Nanobody substitutions against a Brevibacterium head-to-tail stopper

Target, the stopper protein or possibly one domain of it: MADELELFWVHKTTVRTYEGSGPFGETYAAPVDVPCFIDSTRKLVRDQTGREVVAEATIQGPVTHAAKFTPESLATINGAERTVLTVATHYSGSLGLPDHFEVTTT

Starting binder, a nanobody (VHH): QVQLVESGGGLVQPGGSLRLSCVASGFTSSIYLNNWFRQAPGKEREFVAGVFSYDGNTYYADSVKGRFTVSRDDAKNTVYLQMNSLKPEDTGVYYCKRLEPPPLYALWGQGTQVTVSS

This is the structural model for those sequences.
Amino acid sequence: MADELELFWVHKTTVRTYEGSGPFGETYAAPVDVPCFIDSTRKLVRDQTGREVVAEATIQGPVTHAAKFTPESLATINGAERTVLTVATHYSGSLGLPDHFEVTTT
Amino acid sequence: QVQLVESGGGLVQPGGSLRLSCVASGFTSSIYLNNWFRQAPGKEREFVAGVFSYDGNTYYADSVKGRFTVSRDDAKNTVYLQMNSLKPEDTGVYYCKRLEPPPLYALWGQGTQVTVSS
Repeated sequence: MADELELFWVHKTTVRTYEGSGPFGETYAAPVDVPCFIDSTRKLVRDQTGREVVAEATIQGPVTHAAKFTPESLATINGAERTVLTVATHYSGSLGLPDHFEVTTT
Repeated sequence: QVQLVESGGGLVQPGGSLRLSCVASGFTSSIYLNNWFRQAPGKEREFVAGVFSYDGNTYYADSVKGRFTVSRDDAKNTVYLQMNSLKPEDTGVYYCKRLEPPPLYALWGQGTQVTVSS
């Protein structure tokens, strides 16, 4: 059923999408609230360069919001901004799960 | 890994009752969605009822509302489906399906047969 994963979006994060670096520092988009599931279990992940880093949290949510979470974007967890480390989008098809995003943060 | 085992099916007369059990074993999350589905011969598998552990909300297909009740015993990692006022159209194989985070994944049991017949 399409509604199954939507029940799991019981948390909220505020994301400020990274837009680039300029002469006055880093630029971010306006904050947007995203329904999600937040797991604060630490785990090792591989960043964009293949280096192992420690993620302090994992955020999962509806695929319609996936594009807001690029590496270096800021996601607020418990009132603190965290940096997005890794991004994956799961298009389930053959696995029987609805589509969702998964990101890890500092 | 989580395994799901359904039990409690059987042959019952119309108007009777059965209680199905779905036992999860292995690593399990305290936050889960556990649904019951059924499949009659020649028909597609259909949703029956479910429970979301986070808020305790339960969900029912219109065809079973008022007759079926989902409950759970987290100490035993078990979700129950109490089926009352059974009708011949309730006949089928009943499956439990469990969704757990993270990573989000779905697991199905092997099913238990329920037959409602005179």

The site centres on a target helix bearing acidic E4 and nonpolar L5, L7 and F8, with W9 and V10 in a loop and F37 and H100 on strands. Initially, the binder's N35 and K97 engage E4, while hydrophobic residues from all three binding loops, CDR1 to CDR3, cover the nonpolar surface. Numbering runs sequentially along each chain, without an antibody scheme.

Every structure and verdict here comes from computation, not from measurement. Substitutions are always in the binder. Each candidate is made from, and compared with, the best design so far, called the reference.

Candidate 1. Is S30K/N57K/L99F bad news for predicted binding?

Result: Yes, the prediction worsens, and the starting design remains the reference. Binder L99 in CDR3 lies against target E4, F8 and L97, whereas S30 in CDR1 and N57 in CDR2 make no lasting contact. The candidate cannot be placed reliably. A rigid phenylalanine ring may crowd the leucine's space, though the added lysines could also contribute.

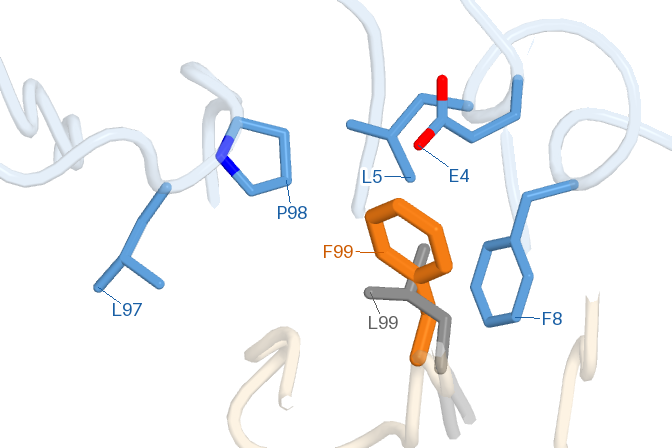
L99F near target E4, L5, F8, L97 and P98, with the old side chain gray, the new one orange and target residues blue. Throughout, dashed lines are the polar contacts of just the one model drawn; some don't hold up in repeat predictions, and the text doesn't count them.

Candidate 2. Does I31T/L104F/A106H favour or disfavour binding?

Result: The prediction favours it, and this becomes the reference. In CDR3, F104 keeps the leucine's contacts with target L5, F8, W9 and H100 and also reaches Q60. H106 hydrogen-bonds to target E4 and rests against L97, which alanine only grazed. In CDR1, T31 retains the contacts with target F8 and F37. A broader ring among aromatic neighbours and an added polar bond are both plausible gains, but their shares cannot be separated.

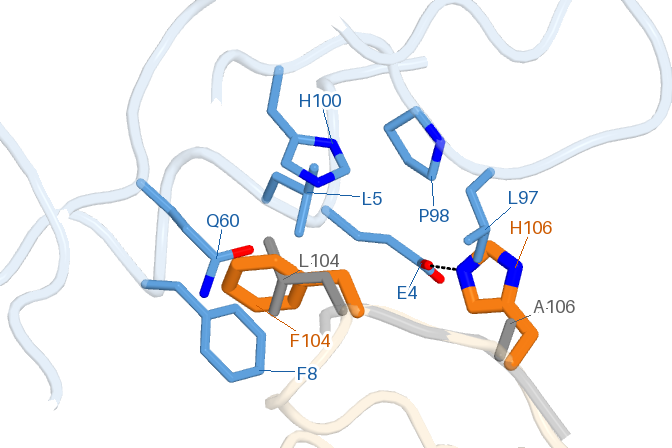
L104F and A106H with target E4, L5, F8, Q60, L97, P98 and H100.

Candidate 3. Is a colleague right to expect N35H/F52I/Y54L to bind more poorly than the reference?

Result: Yes, predicted binding is far poorer. In the reference, N35 in CDR1 hydrogen-bonds to target E4, while in CDR2, F52 covers target L7, F8 and V10, and Y54 meets V10. No trustworthy arrangement emerges for the candidate. Isoleucine and leucine are hydrophobic, but may be poor replacements for the flat faces of these rings.

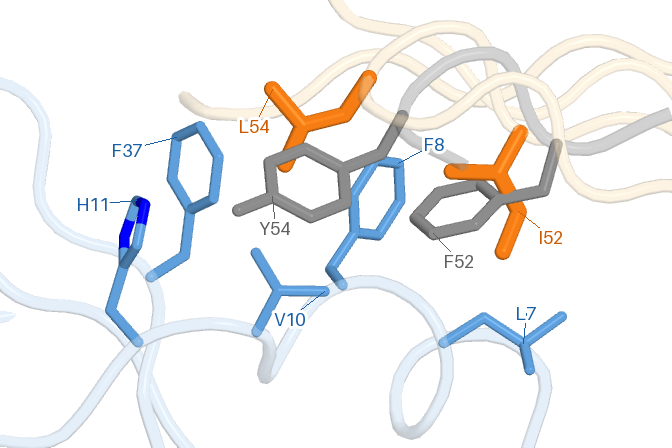
F52I and Y54L with target L7, F8, V10, H11 and F37.

Candidate 4. Would F52Y/L99V leave binding unaffected?

Result: No, modelled binding drops sharply. Binder F52 and L99 both touch target F8, with L99 now also meeting E4 and L5. Tyrosine adds a hydroxyl in nonpolar surroundings, and valine shortens the reach of position 99. Either might loosen the fit, but the candidate's placement is too uncertain to tell.

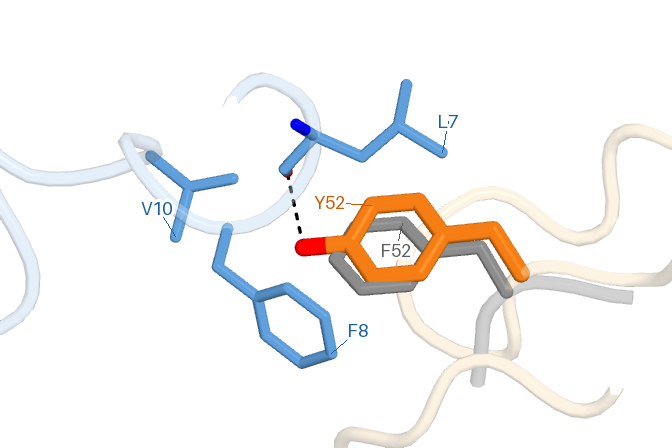
F52Y beside target L7, F8 and V10.

Candidate 5. In which direction does F52L/Y59H/P101T shift predicted affinity?

Result: Steeply downward. All three original residues make nonpolar contacts: F52 with target L7, F8 and V10, Y59 in CDR2 with L7, and P101 in CDR3 with F8 and F37. The candidate finds no dependable docking position. Less hydrophobic surface and a looser CDR3 without its proline are possible causes.

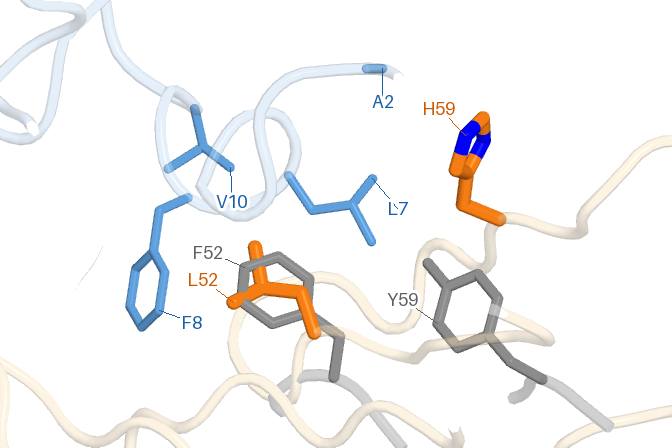
F52L and Y59H with target A2, L7, F8 and V10.

Candidate 6. Does N35L/F52L spell trouble for binding?

Result: Yes, serious trouble in the prediction, and the modelled complex is unreliable. Leucine at 35 cannot supply asparagine's hydrogen bond to target E4 and would put a greasy group beside a charge. Leucine at 52 offers target L7, F8 and V10 less surface than phenylalanine does. Both may cost something.

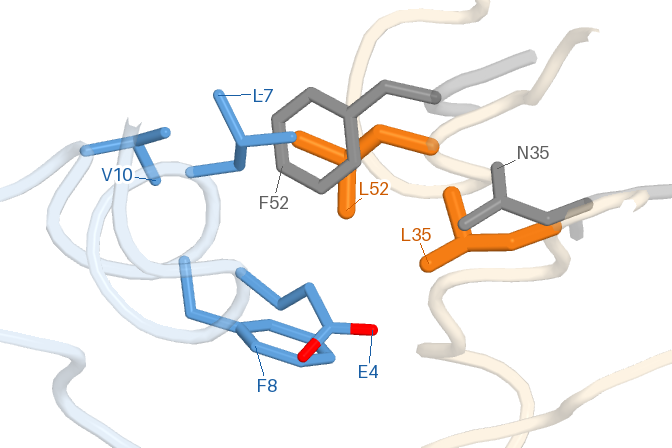
F52L and N35L with target E4, L7, F8 and V10.

Candidate 7. Is binding helped or hindered by Y32F/N35G/Y59V?

Result: It is predicted to be greatly hindered, with no convincing placement. Binder Y32 in CDR1 only brushes target F8. Glycine removes the side chain that bonds to target E4, and valine shrinks the one that meets L7. Since F52 is intact here, suspicion falls on the lost E4 partner, without clearing the other substitutions.

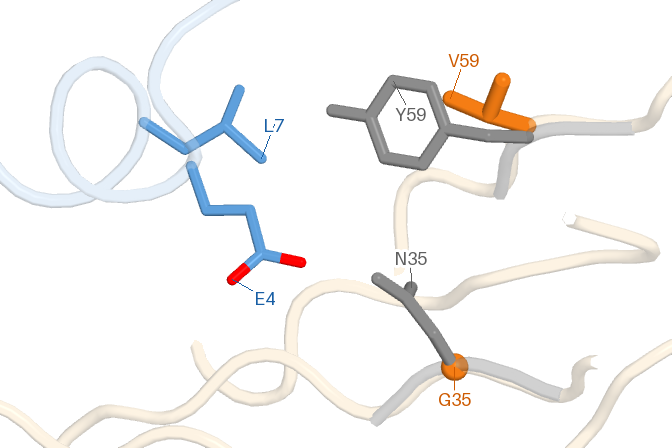
Y59V and N35G near target E4 and L7, with the two designs superimposed.

Candidate 8. A colleague expects N35K/P103T to bind less well than the reference. Does the prediction agree?

Result: No, it points to stronger binding, and this becomes the reference. K35 lies along target E4 and forms a salt bridge where asparagine made a neutral hydrogen bond. In CDR3, T103 grazes target H100, where proline had no lasting contact. Binder P102 gains a backbone hydrogen bond to target Q60 and F104 reaches P98, while L99 loses L5 and H106 loses its bond to E4. Charge pairing would explain why lysine fares better than histidine, leucine or glycine at 35, although a CDR3 adjustment may also help.

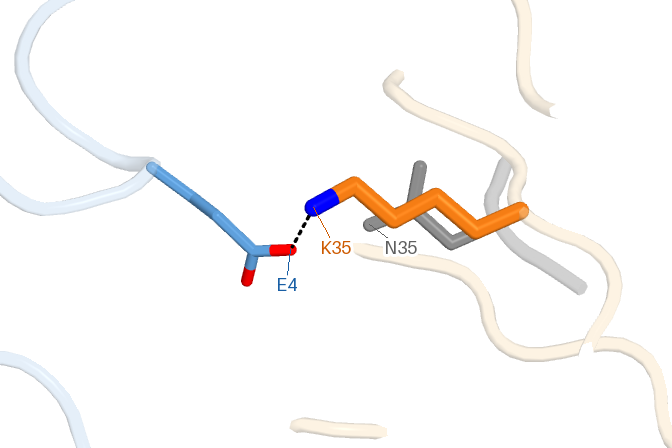
N35K beside target E4.

Candidate 9. Would binding stay the same with K97P/Y105N, both in CDR3?

Result: No, it is predicted to fall a long way. Binder K97 gives up its salt bridge to target E4, position 105 loses its contact with target L97, and the nanobody shifts on the target. Proline removes a positive charge and restricts the backbone at the base of the loop, making it the likelier culprit.

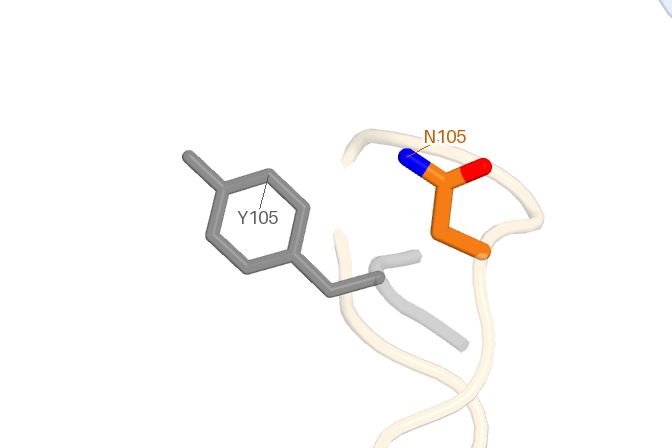
Y105N with the two binders superimposed and no target residue near enough to draw.

Candidate 10. Which way does L33F/F104L move expected affinity?

Result: Far downward, and the candidate cannot be positioned with confidence. Binder L33 in CDR1 nestles against target E4, L7 and F8, while F104 spans L5, F8, W9, Q60, P98 and H100. The starting design accommodates leucine at 104, so crowding at 33 is a reasonable suspicion, perhaps compounded by losing the ring at 104.

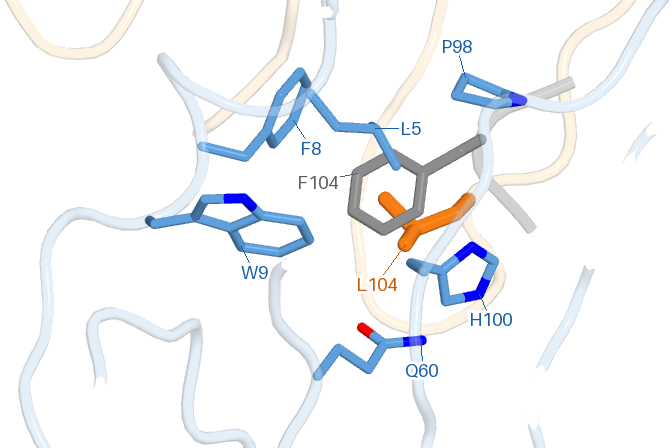
F104L among target L5, F8, W9, Q60, P98 and H100.

Candidate 11. Is D55N/Y105I bad news for the interaction?

Result: No, it is good news in the prediction, and this becomes the reference. Position 55 in CDR2 has no persistent contact before or after, and I105 loses the tyrosine's contact with target L97. Binder H106 gains a hydrogen bond to the backbone of target S92, while F104 leaves P98. These contacts do not clearly explain the gain. Removing a negative charge may suit an acidic target.

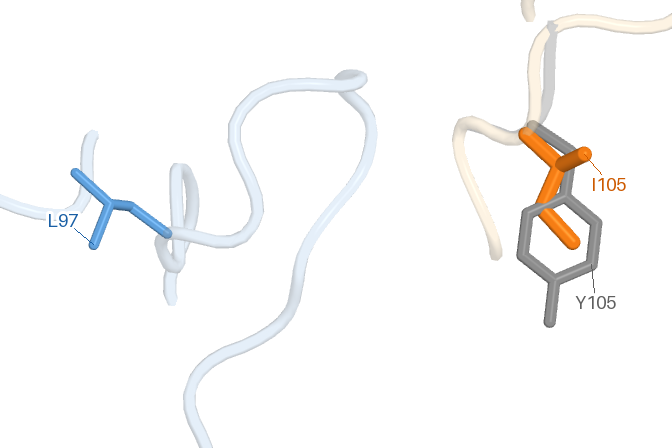
Y105I near target L97.

Candidate 12. Does Y59M/E100S favour binding or disfavour it?

Result: Neither, the prediction suggests, so the reference stays. Binder Y59 by now only skims target L7, and methionine makes no lasting contact. Position 100 in CDR3 brushes target F8 as either glutamate or serine. Both positions seem peripheral. The bond from H106 to target S92 disappears at no evident cost.

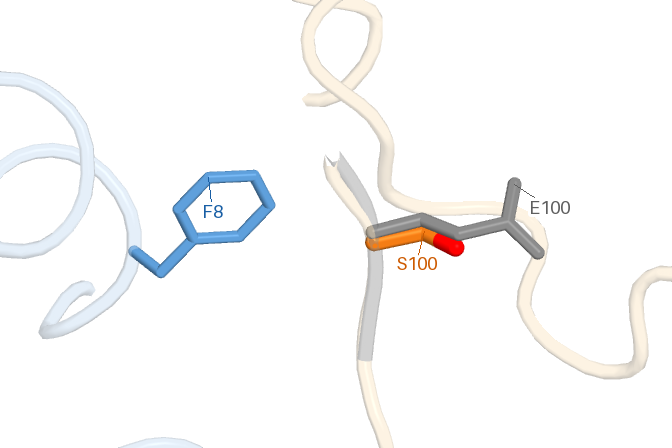
E100S near target F8.

Candidate 13. Would a colleague be right that F52W/Y54N/T103L binds more weakly than the reference?

Result: Yes, much more weakly as modelled. W52 keeps target L7 and F8 but loses V10, which N54 hardly reaches. L103 grazes target H100, whereas threonine grazed Y91 too. Binder I105 picks up target L97, but the K97 salt bridge to E4 and the H106 bond to S92 vanish. The bulkier tryptophan may seat differently, and uncovering V10 while losing a charge pair could account for the drop.

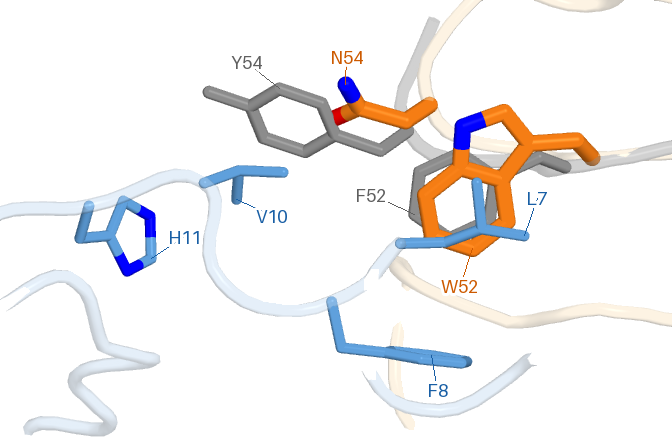
F52W and Y54N with target L7, F8, V10 and H11.

Candidate 14. Is binding indifferent to N34M/Y59M?

Result: Essentially yes, in the prediction, and the reference is unchanged. Position 34 in CDR1 has no stable target contact as either residue. M59 again loses the faint touch on target L7, and H106 again loses its bond to S92, suggesting that neither interaction matters much.

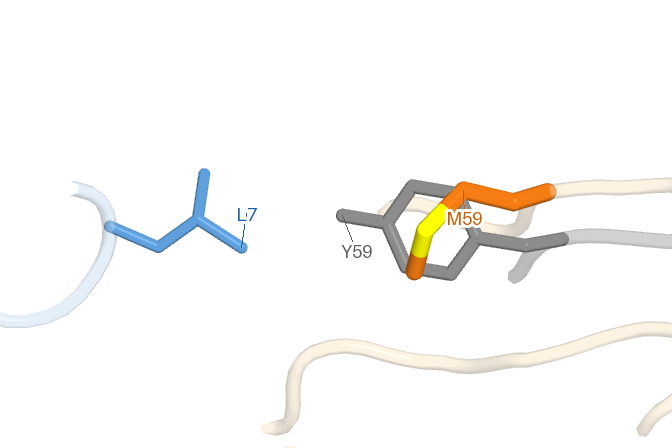
Y59M near target L7.

Candidate 15. Where does E100D/P102L send predicted affinity?

Result: Sharply down, with no credible binding arrangement. Binder E100 only brushes target F8, and aspartate preserves its charge. P102 in CDR3 hydrogen-bonds through its backbone to target Q60. As position 100 tolerates serine, the stronger suspect is the loss of a proline that may hold the loop in shape.

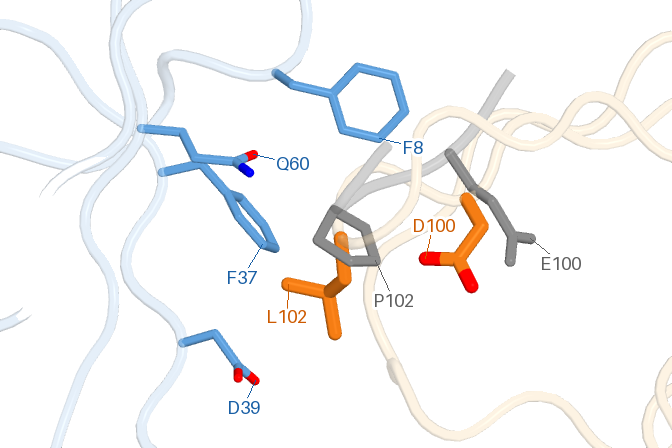
P102L and E100D with target F8, F37, D39 and Q60.

Candidate 16. Should T31F/P102L/F104N be expected to harm binding?

Result: Yes, the predicted harm is large, and the candidate's position is uncertain. Phenylalanine adds bulk where T31 meets target F8 and F37, and leucine replaces the proline bonded to Q60. Small, polar asparagine is an unlikely match for F104's coverage of target L5, F8, W9, Q60 and H100. Any of these could contribute.

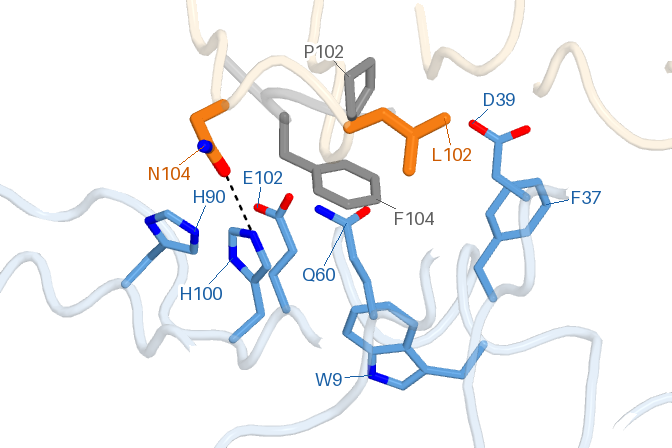
F104N and P102L with target W9, F37, D39, Q60, H90, H100 and E102.

Candidate 17. Does Y32M/L33F work for or against binding?

Result: Strongly against, according to the model. Yet M32 grazes target F8 as tyrosine did, and F33 meets E4, L7 and F8 as leucine did. Binder F104 regains target P98, and H106 loses its bond to S92. The contacts leave the drop unexplained, but both candidates containing L33F fare badly, consistent with limited room there.

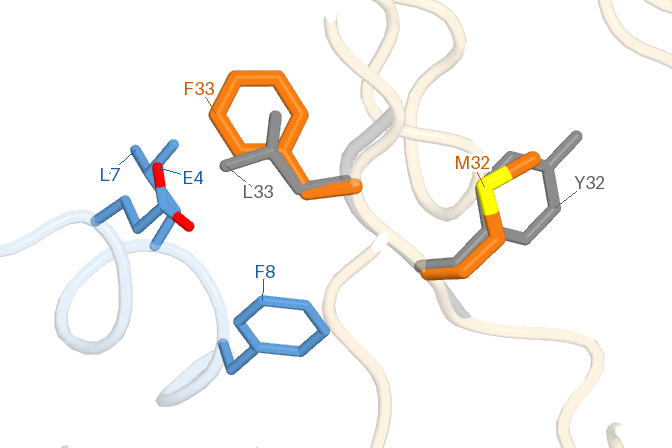
L33F and Y32M with target E4, L7 and F8.

Candidate 18. A colleague thinks Y54F/P101L is a poorer binder than the reference. Is that the prediction?

Result: Yes, computed binding is weaker. F54 preserves the contact with target V10. L101 keeps target F8 and F37 and extends to L5 and W9, while binder L99 gains L5 and P102 gains F37 and D39. However, F104 loses target F8 and W9, and H106 loses S92. The leucine appears to compete with F104 for the same surface, so its extra reach may bring no net benefit.

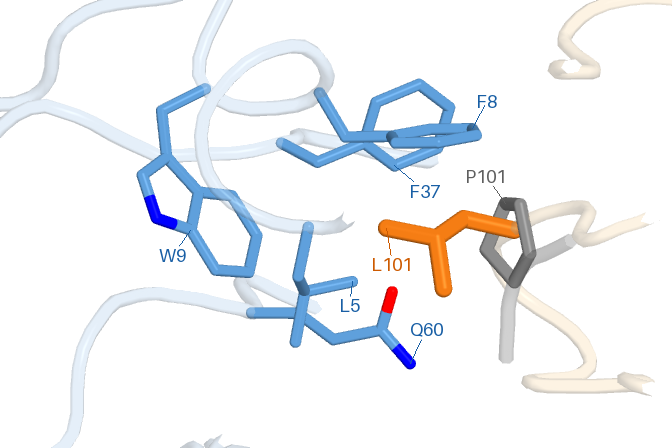
P101L among target L5, F8, W9, F37 and Q60.

Candidate 19. Would F52Y/P102L leave binding as it is?

Result: No, the predicted decline is large. Y52 keeps target L7, F8 and V10 and adds a hydrogen bond to the L7 backbone. L102 retains the backbone bond to target Q60 and leans on D39 and Q60. Only the H106 bond to S92 is lost, so the contacts do not account for the result. Burying a hydroxyl or loosening the loop may cost more than the new interactions return.

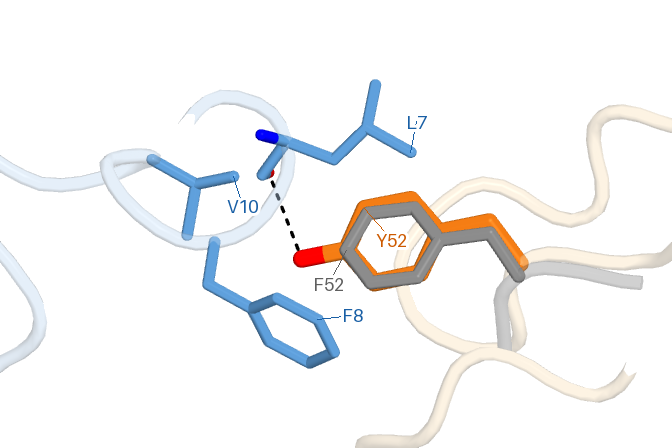
F52Y with target L7, F8 and V10.

The best design overall is candidate 11, which carries I31T/N35K/D55N/P103T/L104F/Y105I/A106H. Its interface is modelled with confidence, and its predicted binding is far better than that of the starting design.

Final sequence: QVQLVESGGGLVQPGGSLRLSCVASGFTSSTYLNKWFRQAPGKEREFVAGVFSYNGNTYYADSVKGRFTVSRDDAKNTVYLQMNSLKPEDTGVYYCKRLEPPTFIHLWGQGTQVTVSS

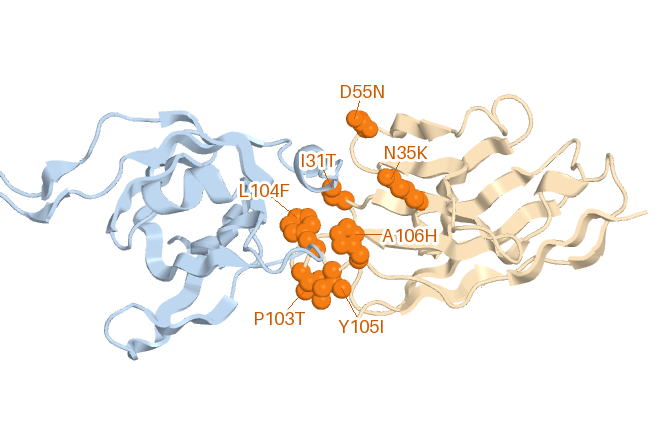
The whole final complex, with the target pale blue, the binder pale orange and side chains that differ from the start shown as orange spheres.

For this target, the predictions favour positive charge at E4 and closely fitted nonpolar side chains around F8. Lysines at binder positions 35 and 97 supply the charge. Leucines at 33 and 99 lie against the helix, with T31 and P101 meeting target F8 and F37. Phenylalanine at 52 covers target L7, F8 and V10, supported by an aromatic ring at 54. Phenylalanine at 104 covers the patch around target L5, W9 and H100, and proline at 102 presents its backbone to Q60. Binder positions 34, 59 and 100 accept some change, and the bond from H106 to target S92 appears dispensable.

The predictions discourage removing a partner of target E4, enlarging binder L33 or L99, replacing F52 or the prolines at 101 and 102, and shrinking F104. Because substitutions always come in groups, each of these preferences is an inference. Additional contacts alone do not ensure better predicted binding, particularly when they come at the expense of a well-placed neighbour.